# Nanobody mutations against Leifsonia phosphoglycerate mutase

Target, phosphoglycerate mutase from Leifsonia: MTSSPTRFLLVRHGETDWNRQGRVQGHTDIPLNDLGRAQALAAADVLSSAEPTRIIASPLGRAAETAAIITEAIGGPAVETEADFIEMQYGEAEGAVWQDIRHLYSDGVVPGAEARPAVLERSTAALRRLAAESTGTVIVASHGGVINGLTRHTTSPDEFPGSADNGSITEFAVSGSDIRFVGRTRIDAAVNVEA

Starting nanobody binder (both chains numbered sequentially): QVQLVESGGGLVQAGGSLTLSCVASGRTSSIVVTGWFRQAPGKEREFVAAIGGTRGVTNYADSVKGRFTISRDDAKNTVYLQMNSLKPEETAVYYCAAFVLLRSGGNNEIKIYWGQGTQVTVSS

All structures and binding changes were computed from modelled interfaces, not measured.

## Step 1: E109Y

Binder E109, in CDR3, only grazed target R186 and D188. Between E109Y and the parent (the best design so far), the predicted binding advantage went to the parent, which was kept. Tyrosine lay against R186, but contacts with target V46, R184 and V193 were lost elsewhere, possibly outweighing that gain.

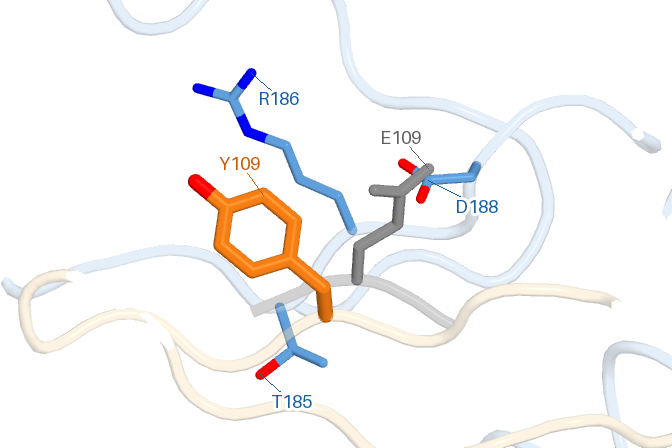
E109Y near target T185, R186 and D188, with the old side chain gray, the new one orange and target residues blue. Here and below, any dashes link polar atoms that lie close in one sampled model; the discussion ignores those that don't recur across predictions.

## Step 2: I112N

The backbone of binder I112, in CDR3, hydrogen-bonded to target D188. Carrying I112N, the nanobody was predicted to be a far weaker binder, and the mutation was dropped. The complex could no longer be modelled reliably, suggesting that the hydrophobic side chain had helped position this backbone.

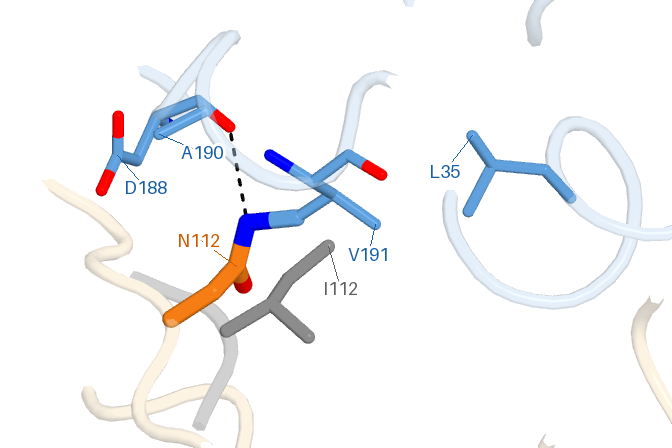
I112N with target L35, D188, A190 and V191.

## Step 3: N107E

Binder N107, in CDR3, lightly brushed target R184. If tested, N107E was expected to come out level with the parent, so it was not retained. Glutamate formed a salt bridge with target R186, perhaps offset by the loss of binder N108's backbone bond to R184 and of contacts with target V191 and V193.

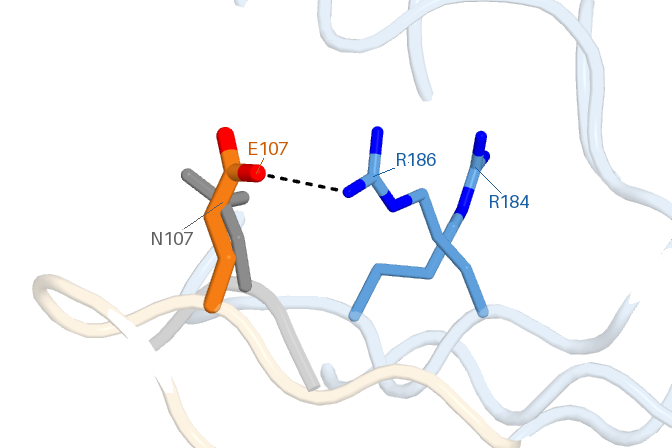
N107E with target R184 and R186.

## Step 4: I110F

Binder I110, in CDR3, nestled against target A42, V46 and I187, and its backbone paired with those of R186 and D188. With I110F, the target was predicted to be held more weakly, and isoleucine stayed. The binder shifted, and of those partners phenylalanine kept only I187. The ring was probably too bulky for this hydrophobic site.

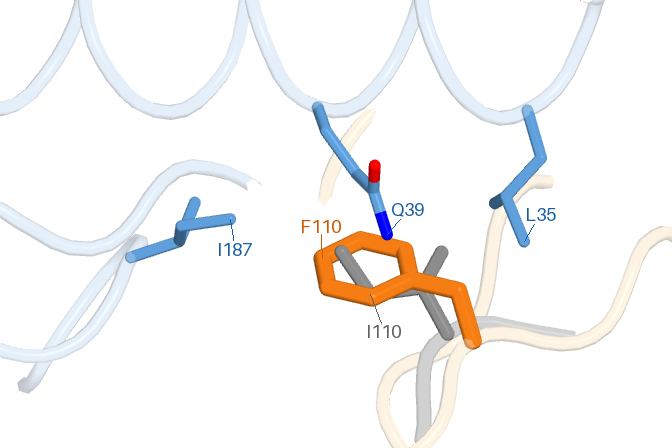
I110F with target L35, Q39 and I187, the old binder superimposed on the new pose.

## Step 5: L101N

Binder L101, in CDR3, rested against target V46. The L101N mutant was computationally classed as affinity-reducing and was discarded. Asparagine scarcely reached V46, and binder N108 and I110 lost contacts with target R184 and A42, although binder I112 gained one with A189. A polar group probably supported the loop less well than leucine.

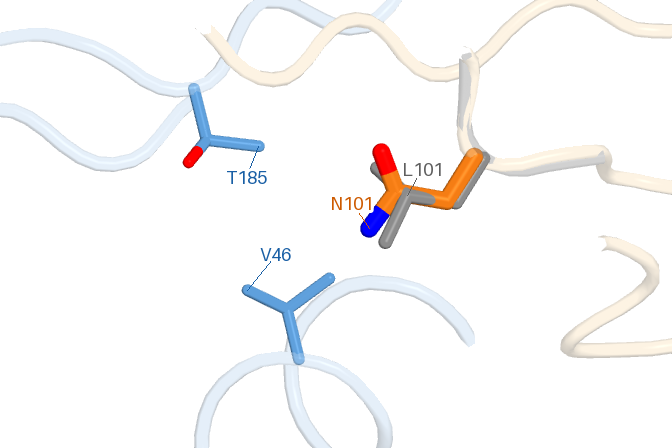
L101N with target V46 and T185.

## Step 6: G52T

Binder G52, in CDR2, made only marginal contact with target D45. The G52T change helped predicted binding greatly, and this variant became the parent. Threonine sat against target L41 and D45, while binder T54 gained backbone and side-chain hydrogen bonds to D45. The added side chain likely filled a gap beside the target helix and steadied CDR2.

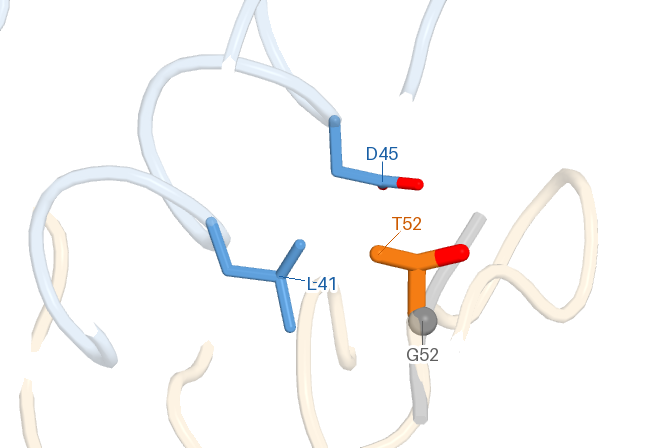
G52T with target L41 and D45.

## Step 7: I112D

In the new parent, binder I112 lay against target D188. Comparing I112D with it, the computed advantage went to the parent by a wide margin, and isoleucine stayed. The binder docked differently, and aspartate found no stable partner. Repulsion from D188 may have contributed, but uncharged asparagine also fared badly, so losing the hydrophobic side chain was the likelier shared cause.

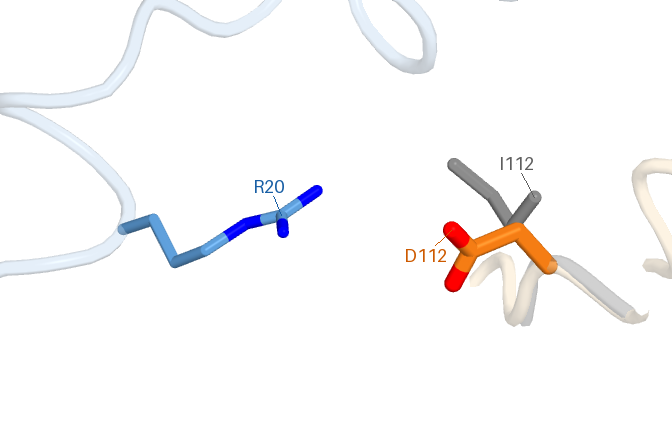
I112D with target R20, the old binder superimposed on the new pose.

## Step 8: I110F

Binder I110 now touched target T185 as well as A42, V46 and I187, with its backbone bonds intact. Carrying I110F on this background, the nanobody was modelled as a much weaker binder, and the parent was kept. In an altered pose, phenylalanine met target L35, Q39 and I187, and the backbone pairing was gone. Again, the ring apparently did not fit.

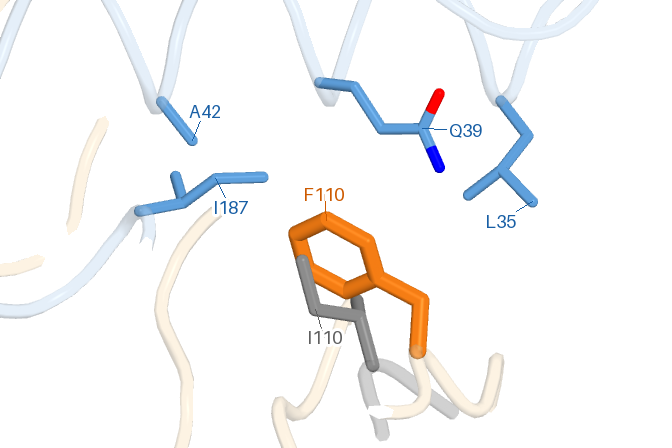
I110F with target L35, Q39, A42 and I187, the old binder superimposed on the new pose.

## Step 9: V33M

Binder V33, in CDR1, contacted target L41 and A42. In a test, V33M was expected to finish ahead of the parent, and it was carried forward. Methionine kept both contacts and also reached target A38. Its longer, flexible side chain probably covered more of this nonpolar helix face.

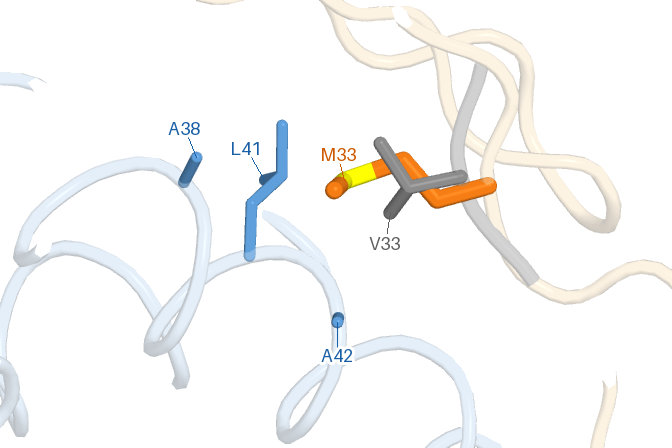
V33M with target A38, L41 and A42.

## Step 10: K111R

Binder K111, in CDR3, made glancing contact with target D188. With K111R, the target was predicted to be held about as tightly, and lysine remained. Arginine formed no lasting contact despite the nearby acid, suggesting that this side chain contributed little.

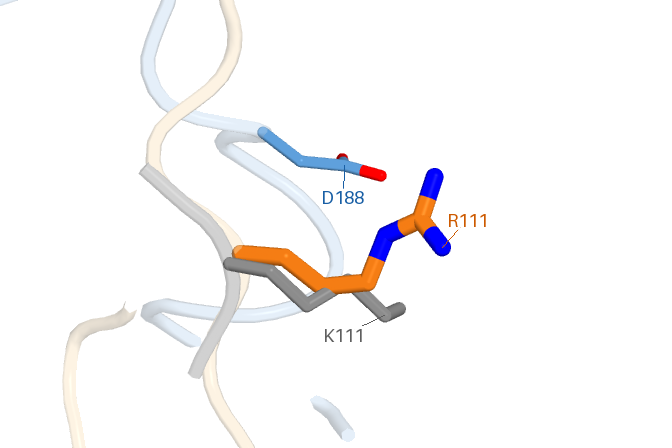
K111R with target D188.

## Step 11: F99W

Binder F99, in CDR3, only skimmed target A42 and I187. The model classed the F99W mutant as affinity-enhancing, and it became the parent. Tryptophan pressed against both residues, its larger ring likely filling space between the target's helix and strand. Elsewhere, binder N59 gained contact with target R37, and the backbone of binder D62 hydrogen-bonded to target D34.

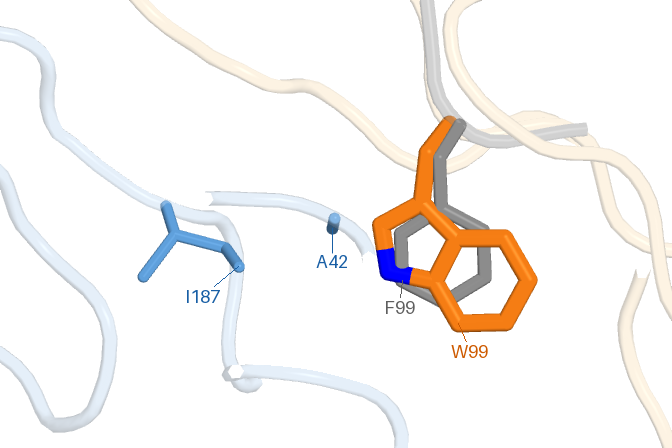
F99W with target A42 and I187.

## Step 12: G106Y

Binder G106, in CDR3, had faint contact with target G183 and R184. The G106Y change was roughly neutral for predicted binding and was not kept. Tyrosine leaned on target V182, and its backbone bonded to that of R184. These contacts did not explain the lack of gain.

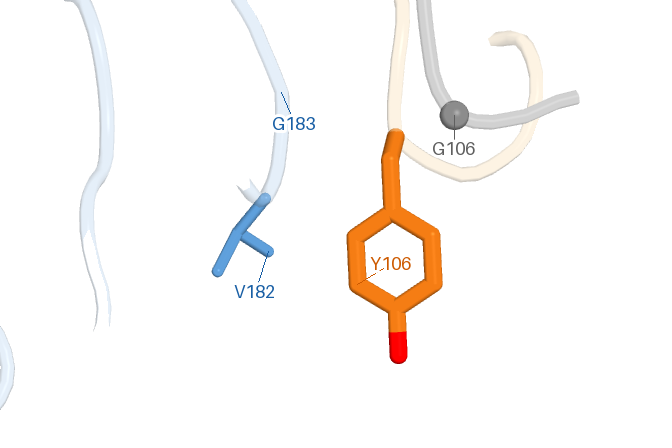
G106Y with target V182 and G183.

## Step 13: T54S

Binder T54, in CDR2, hydrogen-bonded to target D45 through backbone and side chain. Computed binding for T54S and the parent was essentially tied, so threonine stayed. Serine preserved both interactions, suggesting that the methyl group was dispensable. Binder K65 no longer lay near the like-charged target R37, without evident benefit.

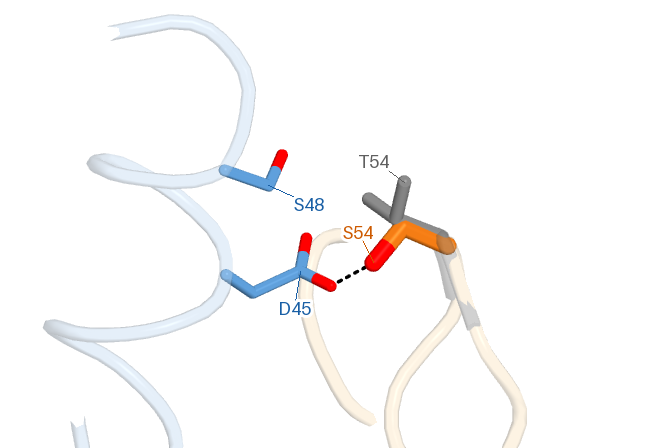
T54S with target D45 and S48.

## Step 14: G106D

Binder G106 still just brushed target G183 and R184. Carrying G106D, the nanobody was predicted to bind much like the parent, which was retained. Aspartate made the same V182 and R184 contacts as tyrosine, and binder N107 gained a hydrogen bond to the R184 backbone. Similar results from such different side chains suggested a tolerant position.

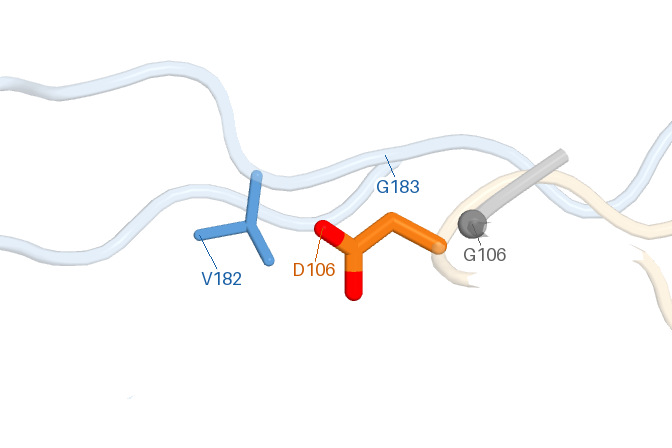
G106D with target V182 and G183.

## Step 15: L101S

Binder L101 now made only slight contact with target T185. If tested, L101S was expected to fall far behind the parent, and it was set aside. Serine had no persistent target contact, and binder R55 lost its hydrogen bond to the backbone of target A73. Leucine's light contact could hardly explain so large an effect, hinting at a role in shaping the binder.

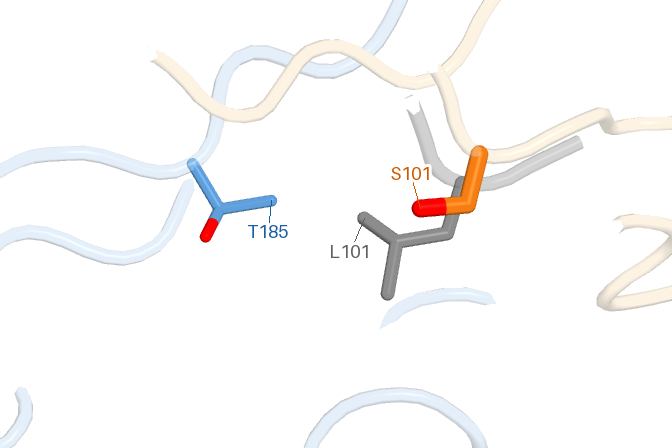
L101S with target T185.

## Step 16: L101Q

Binder L101, at the fringe of target T185, was changed to glutamine. With L101Q, the target was predicted to be held far more weakly, and leucine was kept. Glutamine made no stable contact, and binder I112 lost its backbone bond to target D188. Polar replacements of differing lengths had all fared worse, suggesting that leucine's hydrophobicity helped organize CDR3.

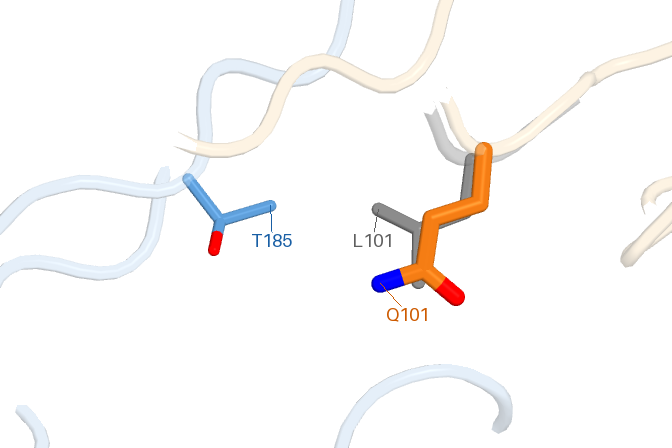
L101Q with target T185.

## Final design and target preferences

The best design combined G52T, V33M and F99W. It was predicted to bind far better than the start, through a confidently modelled interface.

Final sequence: QVQLVESGGGLVQAGGSLTLSCVASGRTSSIVMTGWFRQAPGKEREFVAAITGTRGVTNYADSVKGRFTISRDDAKNTVYLQMNSLKPEETAVYYCAAWVLLRSGGNNEIKIYWGQGTQVTVSS

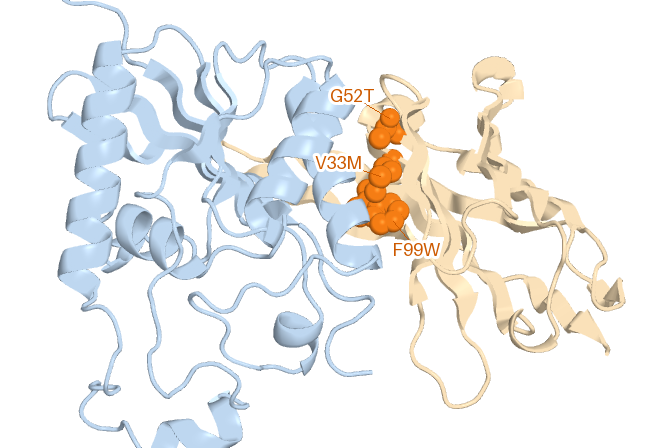
The final complex, with the target pale blue, the binder pale orange and side chains differing from the start as orange spheres.

The predictions favored close coverage of the target helix bearing A38, L41, A42 and D45. This came from a long nonpolar side chain at binder position 33, threonine rather than glycine at 52, and a large aromatic at 99 spanning target A42 and I187. At binder position 54, either threonine or serine supplied a hydroxyl for target D45. Binder framework residues extended the interface, with F37 and F47 covering target L35, D34 and A38, and E44 and D62 forming salt bridges with target R20 and R37.

The predictions also favored preserving the backbone hydrogen bonds from binder N108, I110 and I112 to target R184, R186 and D188, with aliphatic side chains at binder positions 101, 110 and 112. They disfavored polar or acidic replacements at 112, polar ones at 101, phenylalanine at 110 and tyrosine at 109. The mutations tried at binder positions 106, 107 and 111 brought no predicted gain, even when they added contacts.